A minibinder against a bacterial carboxymuconolactone decarboxylase family protein

The binder covers a patch of helices and loop near the amino terminus of its target, a bacterial protein of the carboxymuconolactone decarboxylase family. The surface mixes glutamates, lysines and arginines with a few aromatic and aliphatic side chains.

The target sequence is: MIMANKADYEKGIEIRKKLSGKRFGRASSALAELAPDLEEMLNEVVFGRVWTRPGLELKMRSAVTIAALTALQRLPQLKTHIANGLNAGLTKQEIIEILTHMAFYAGVPTAVNAFQLAKEVFTEEGV

The starting design, a 93-residue minibinder, is: GEEEKNRLKDEAEELIRQIKAQGRLKLTPSIQSNLRAQVYALGEPEFIRAAVRFLRKVLAGADLEAAARELKKVVDPEDADNVVDPLREAAAN

Backbone model:
Amino acid sequence: MIMANKADYEKGIEIRKKLSGKRFGRASSALAELAPDLEEMLNEVVFGRVWTRPGLELKMRSAVTIAALTALQRLPQLKTHIANGLNAGLTKQEIIEILTHMAFYAGVPTAVNAFQLAKEVFTEEGV
Amino acid sequence: GEEEKNRLKDEAEELIRQIKAQGRLKLTPSIQSNLRAQVYALGEPEFIRAAVRFLRKVLAGADLEAAARELKKVVDPEDADNVVDPLREAAAN
Repeated sequence: MIMANKADYEKGIEIRKKLSGKRFGRASSALAELAPDLEEMLNEVVFGRVWTRPGLELKMRSAVTIAALTALQRLPQLKTHIANGLNAGLTKQEIIEILTHMAFYAGVPTAVNAFQLAKEVFTEEGV
Repeated sequence: GEEEKNRLKDEAEELIRQIKAQGRLKLTPSIQSNLRAQVYALGEPEFIRAAVRFLRKVLAGADLEAAARELKKVVDPEDADNVVDPLREAAAN
């Protein structure tokens, strides 16, 4: 029981380290502070079991995530996942194409907000 | 192998809990979570074992930077700093 949960947690940490790069483990987390069991479930399930599924390439999972967060306007998470997308193998141009596509399925103002975040990430990552 | 790695991770988690319980270092839940994650990220049993030795020294009251220097003898300096940095943050609080 404990061993199974730790294996999923470990795989989640591996994926989070790959996606986060130098950002990994450097930020204060309200979830870790207020709801540590939920954060552990997030690491085990989302990162350890969903992001590790073989049926979709990592960069394609990032593309889906970016699209969803754009449509929902989850801007802090969107900025994080645009940066994660670069580490997952999306190019700057591929991210631009994703957001351009979303302008016509989620609305132009929605995409404009996302492009502002992408510009910030590209500057911060030197791309 | 895998069984030894799991025992080392369990030991590291217990040591982290004990360091928090001592109260000499202010291990906020976020710092504790980051420390755990960085130990797991070391991956290899040899590196995790070195992190366990480091945590034991911290629990015993060793100077943090002296313990960090010992860790760096086994673990690549960048990875070692990733493990030590949460405790540096706690010591600065």

At the outset, binder helix 1 forms salt bridges with target Lys6 and Glu10. Helix 2 lies across target Tyr9, Ile13 and Phe24 and reaches Glu33, Glu39 and Glu40, while helix 5 meets target Arg26. All structures and binding effects here come from computation rather than measurement. Each round alters the working design, the best so far, and is compared with it.

Round 1 makes the change R36Y in helix 2, where binder Arg36 rests against target Tyr9 and forms a salt bridge with Glu40. The variant ranks lower and is set aside. The tyrosine cannot be placed with confidence, but losing the charge that pairs with Glu40 is a plausible cause.

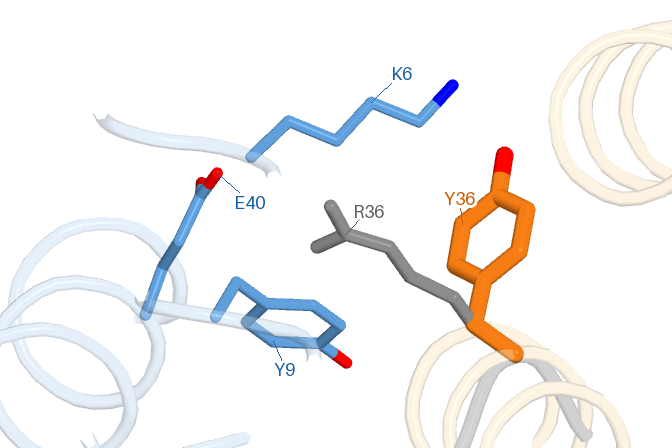
R36Y beside target Lys6, Tyr9 and Glu40, with the old side chain gray, the new one orange and target residues blue. In every panel, a dashed line is a polar contact in that particular model; the description keeps to bonds found in a majority of the models.

In round 2, D85Y replaces a helix 5 aspartate that lies against target Arg26 and pairs with its charge. This ranks higher and becomes the working design. Tyr85 still lies against Arg26, suggesting that an aromatic face suits this arginine better than a carboxylate does. Elsewhere, binder Thr28 and Ser30 gain contact with target Glu33, while binder Ala37 eases off target Phe24.

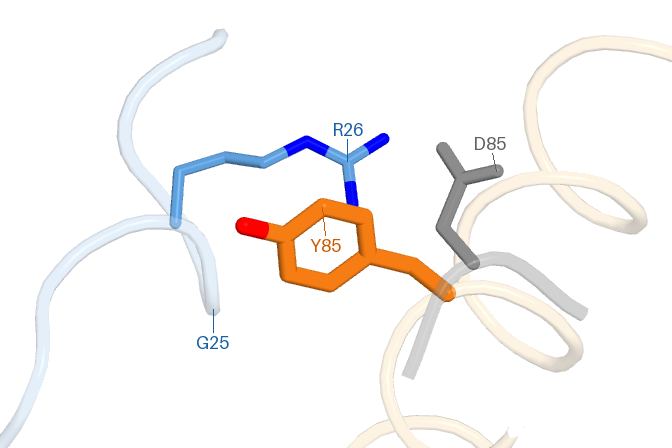
D85Y with target Gly25 and Arg26.

Round 3 brings K9Y to helix 1, where binder Lys9 forms a salt bridge with target Glu10. The design ranks far higher, and the change is kept. The tyrosine hydrogen-bonds to Glu10 and lies against both it and target Lys6, which binder Asn6 now also meets. The ring probably adds buried surface while its hydroxyl preserves a polar link.

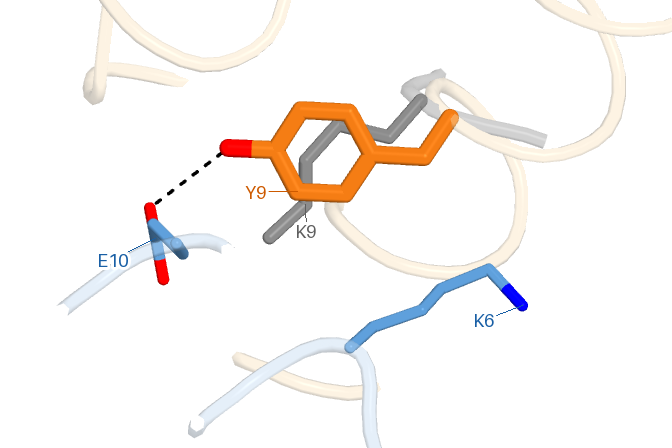
K9Y with target Lys6 and Glu10.

Round 4 applies Y85E to the binder tyrosine resting on target Arg26. It ranks far lower, so Tyr85 stays. Despite its complementary charge, the glutamate makes no lasting target contact, which supports the idea that the ring matters here.

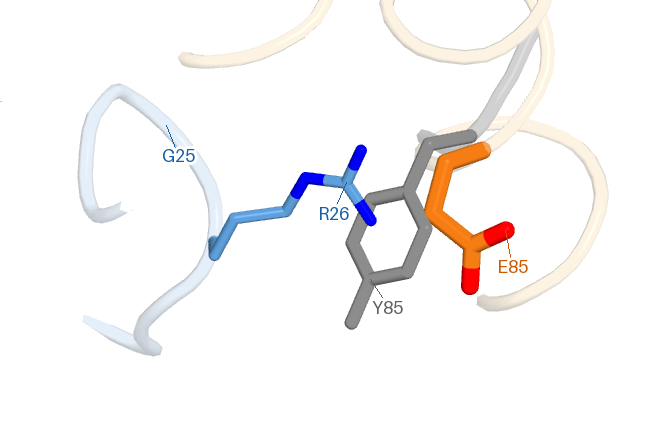
Y85E near target Gly25 and Arg26.

In round 5, E13A shortens a helix 1 glutamate that initially paired with target Lys6 but now has no stable partner there. The result ranks lower and is dropped. Ala13 also lacks a partner, so direct contacts do not explain this. Binder Tyr9 loses its packing against target Glu10, hinting at an indirect effect.

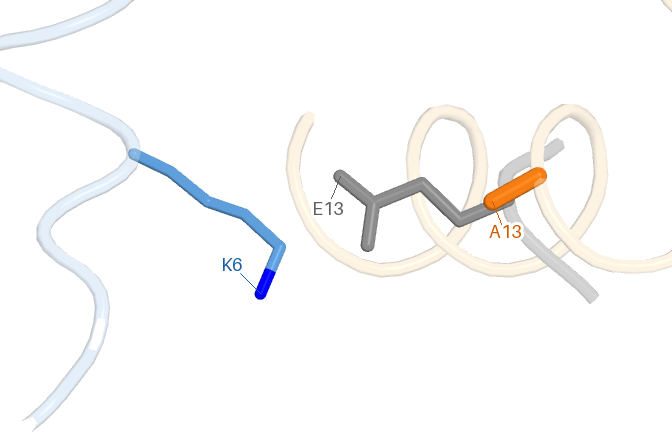
E13A with target Lys6.

Round 6 combines S30A/N82T. Binder Ser30, in helix 2, contacts target Ala32 and Glu33, and binder Asn82, in helix 5, hydrogen-bonds to target Arg26. The pair ranks lower and is discarded. Ala30 keeps the serine's contacts, including a backbone hydrogen bond, whereas Thr82 only grazes Arg26. The lost bond to Arg26 is the likelier cause, though neither change is tested alone.

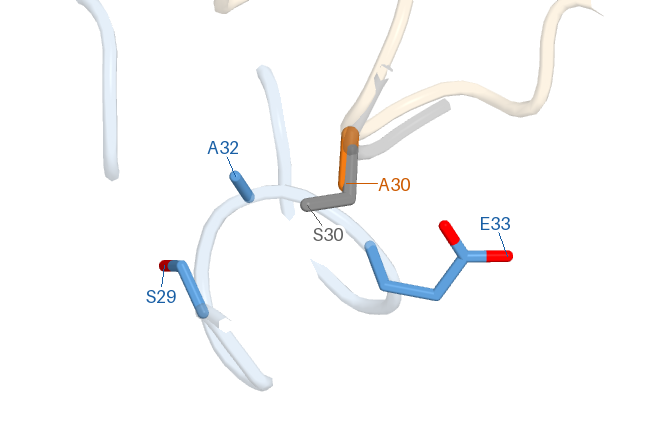
S30A with target Ser29, Ala32 and Glu33.

Round 7 introduces T28R at a binder loop residue that, in this model, only brushes target Glu33. The rank is essentially unchanged, and Thr28 remains. Arg28 lies against Glu33 and forms a salt bridge, whose benefit may be offset by the cost of desolvating and ordering a long side chain.

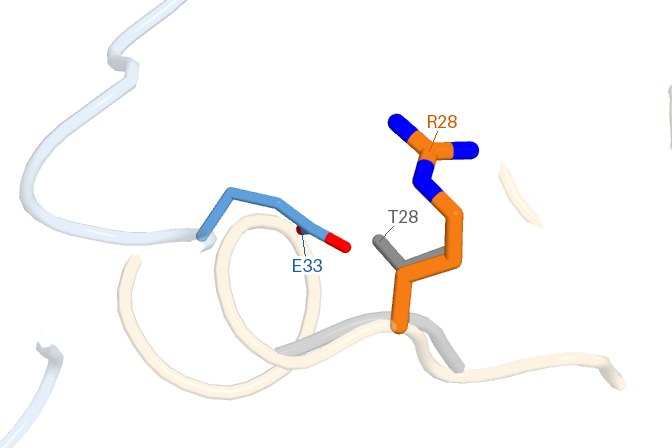
T28R with target Glu33.

Round 8 makes R36Q/A37S in helix 2. Binder Arg36 engages target Tyr9 and Glu40, while binder Ala37 lightly touches target Tyr9, Ile13 and Phe24. The variant ranks far lower, and neither change survives. Gln36 hydrogen-bonds to target Tyr9 and Ser37 meets Phe24, but the Glu40 salt bridge is gone. As in round 1, lost charge is a likely factor, though the serine may contribute.

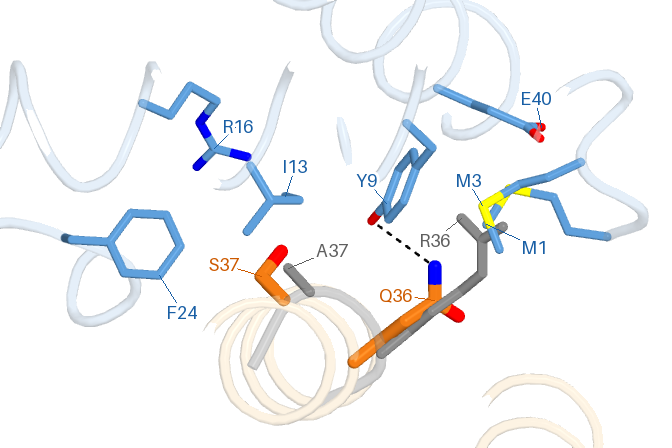
R36Q/A37S with target Tyr9, Ile13, Arg16, Phe24 and Glu40.

In round 9, N82Y replaces the binder asparagine that hydrogen-bonds to target Arg26. It ranks lower, leaving Asn82 in place. The tyrosine leans on Arg26 and bonds to the backbone of target Lys22, which apparently does not compensate for the original hydrogen bond.

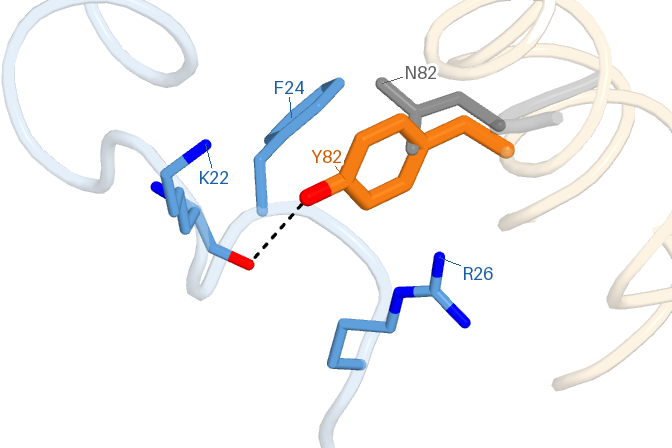
N82Y with target Lys22, Phe24 and Arg26.

Round 10 makes R36K/Q38G, altering the binder arginine that engages target Tyr9 and Glu40 and a helix 2 glutamine lying against target Phe24. Together they rank higher, and both are carried forward. Lys36 preserves the packing and salt bridge, while Gly38 scarcely reaches Phe24. Binder Ser30 and Asn34 gain contacts along the target loop from Ala27 to Ser29. Less bulk may let that loop settle closer, but the credit cannot be assigned to either change.

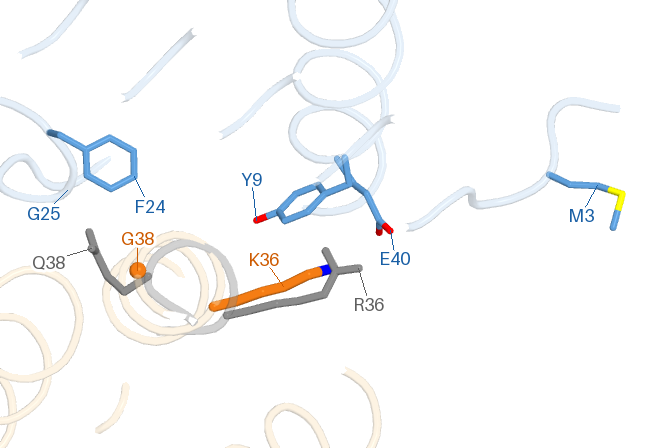
R36K/Q38G with target Tyr9, Phe24, Gly25 and Glu40.

Round 11 places D79W in helix 5, where binder Asp79 forms a salt bridge with target Lys17. The design ranks far lower and is rejected. Tryptophan lies against the lysine but cannot balance its charge, and its bulk may add a further penalty.

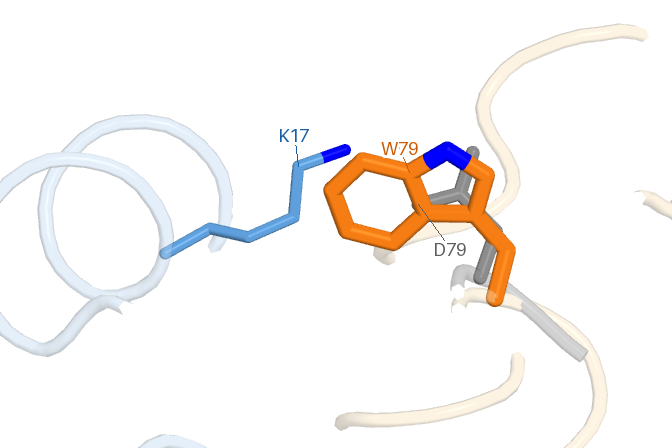
D79W with target Lys17.

In round 12, P29S replaces a helix 2 proline that sits against target Glu33. The ranking barely moves, and Pro29 is retained. Serine makes the same contact, so the proline ring seems dispensable. Binder Thr28 and Ser30 lose some contact with Glu33 at little apparent cost.

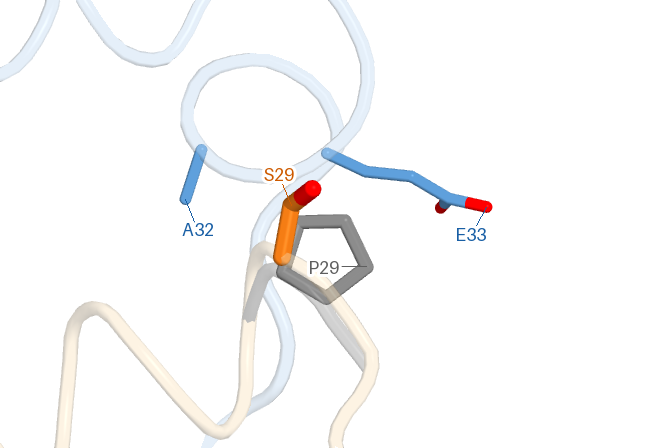
P29S with target Ala32 and Glu33.

Round 13 tries P29F on the same binder proline beside target Glu33. This too ranks about level and is not adopted. Phe29 touches Glu33 and adds a backbone hydrogen bond, while binder Ser30 loses packing against target Ser28 and Glu33. The position appears to accept small and large side chains alike.

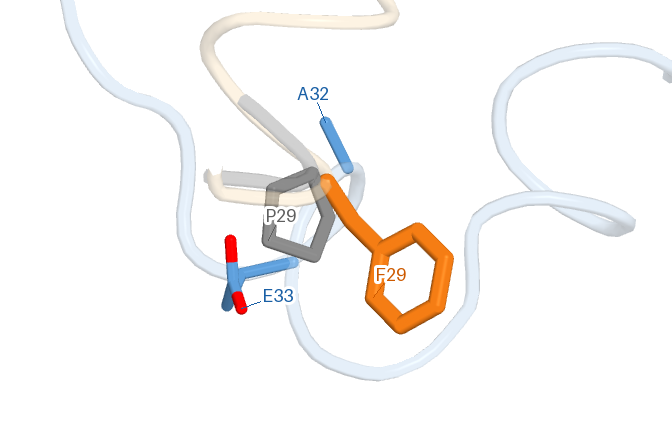
P29F with target Ala32 and Glu33.

Round 14 makes N82W, where binder Asn82 now touches target Phe24 as well as bonding to Arg26. The variant ranks lower and is set aside. Trp82 lies against target Lys17 and Phe24 but gives up the Arg26 hydrogen bond. Threonine and tyrosine lose it too, suggesting a common cause.

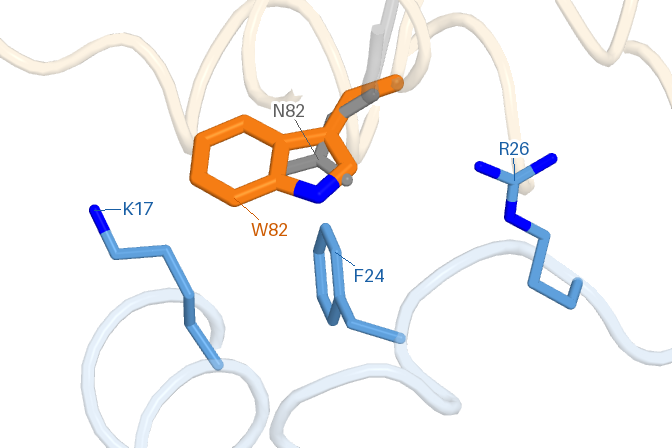
N82W with target Lys17, Phe24 and Arg26.

Round 15 combines Y9V/A37R. Binder Tyr9 engages target Lys6 and Glu10, and binder Ala37 skims target Tyr9, Ile13, Arg16 and Phe24. The combination ranks far lower and is dropped. Val9 retains only a glancing contact with Lys6. Arg37 meets Ile13 and pairs with target Glu39, but comes close to the positive Arg16. Both the missing ring and charge repulsion could be responsible.

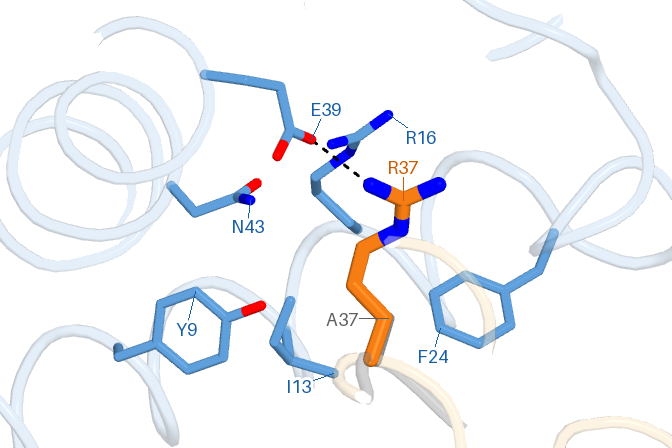
A37R with target Tyr9, Ile13, Arg16, Phe24 and Glu39.

In round 16, G38L adds a side chain where the binder's glycine hardly reaches target Phe24. It ranks lower, so Gly38 stays. Leucine contacts target Phe24 and Gly25, but binder Thr28 and Ser30 lose their hold on target Glu33. The added bulk may shift how helix 2 sits.

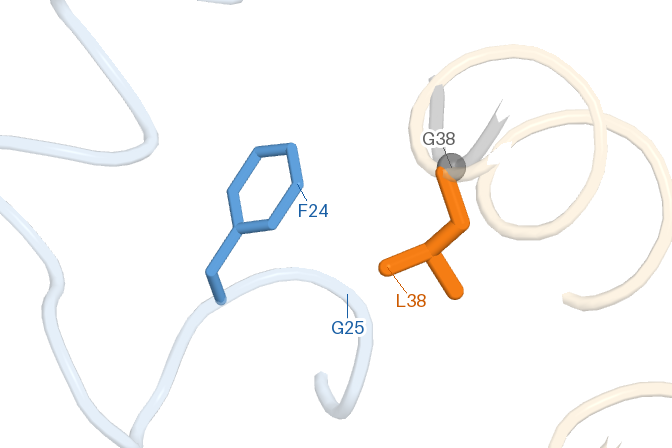
G38L with target Phe24 and Gly25.

Round 17 applies D79P to the binder aspartate paired with target Lys17. The result ranks lower and is not kept. Proline makes no persistent target contact and may also strain the helix. The lost salt bridge, shared with D79W, is the simplest explanation.

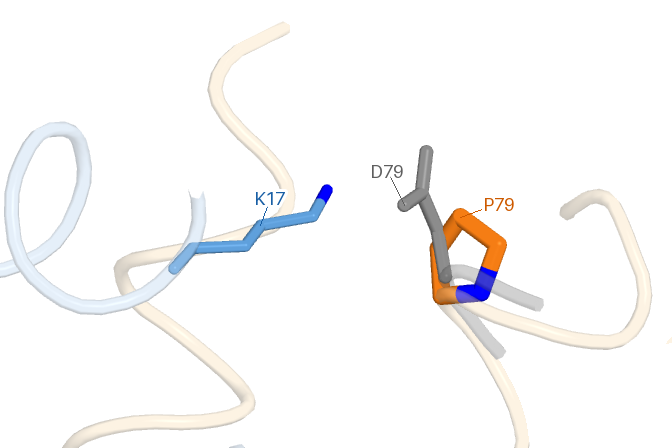
D79P with target Lys17.

Round 18 makes Y85Q at the binder tyrosine that rests against target Arg26. This ranks lower, and the working design stands. Glutamine finds no stable partner, and binder Asn82 loses its hydrogen bond to Arg26, so the ring may also help position that arginine.

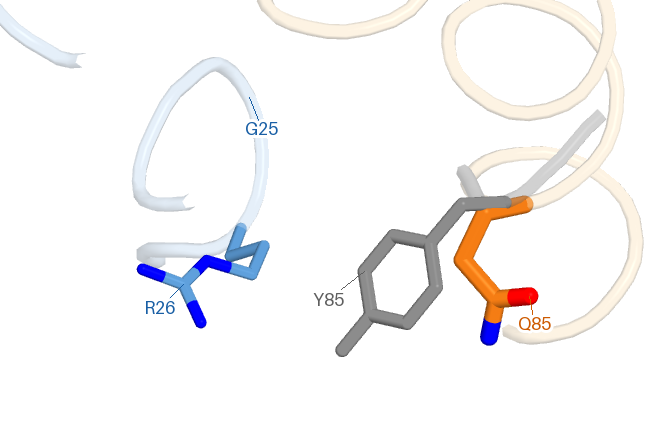
Y85Q with target Gly25 and Arg26.

The best design overall comes from round 10 and carries K9Y/R36K/Q38G/D85Y. It ranks far higher than the start, and its interface is predicted with confidence.

Its sequence is: GEEEKNRLYDEAEELIRQIKAQGRLKLTPSIQSNLKAGVYALGEPEFIRAAVRFLRKVLAGADLEAAARELKKVVDPEDADNVVYPLREAAAN

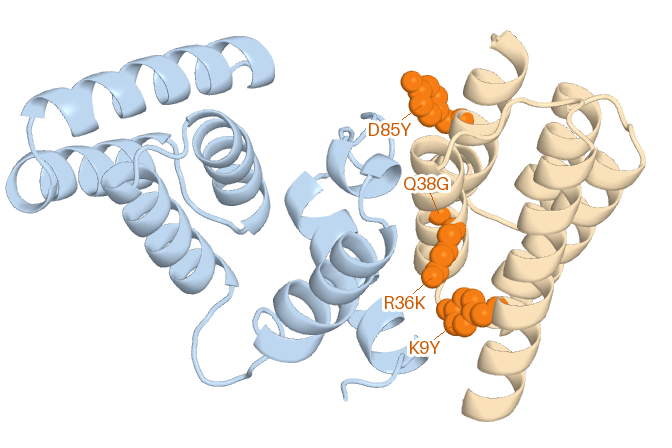
The final complex, with the target pale blue, the binder pale orange and side chains that differ from the start as orange spheres.

On this target, the predictions favor tyrosine at binder position 9, against target Lys6 and Glu10, and at position 85, against target Arg26. In both places it outranks a residue that forms a salt bridge. Charge pairing appears preferable elsewhere, with a positive side chain at binder position 36 for target Glu40 and aspartate at 79 for target Lys17. Asparagine at binder position 82, hydrogen-bonded to Arg26, outranks every variant that replaces it. Binder Tyr40 and Ala41 cover target Tyr9, Ile13 and Phe24 in the model, although neither is varied.

The predictions also lean toward small residues at binder positions 37 and 38, largely on the evidence of paired changes, and toward keeping binder Glu13 for reasons that remain unclear. Binder positions 28 and 29 tolerate the substitutions tried without gain. For predicted binding, the things to avoid are removing either introduced tyrosine, giving up the charge at 36 or 79, putting large rings at 79 or 82, and possibly bringing a positive charge near target Arg16.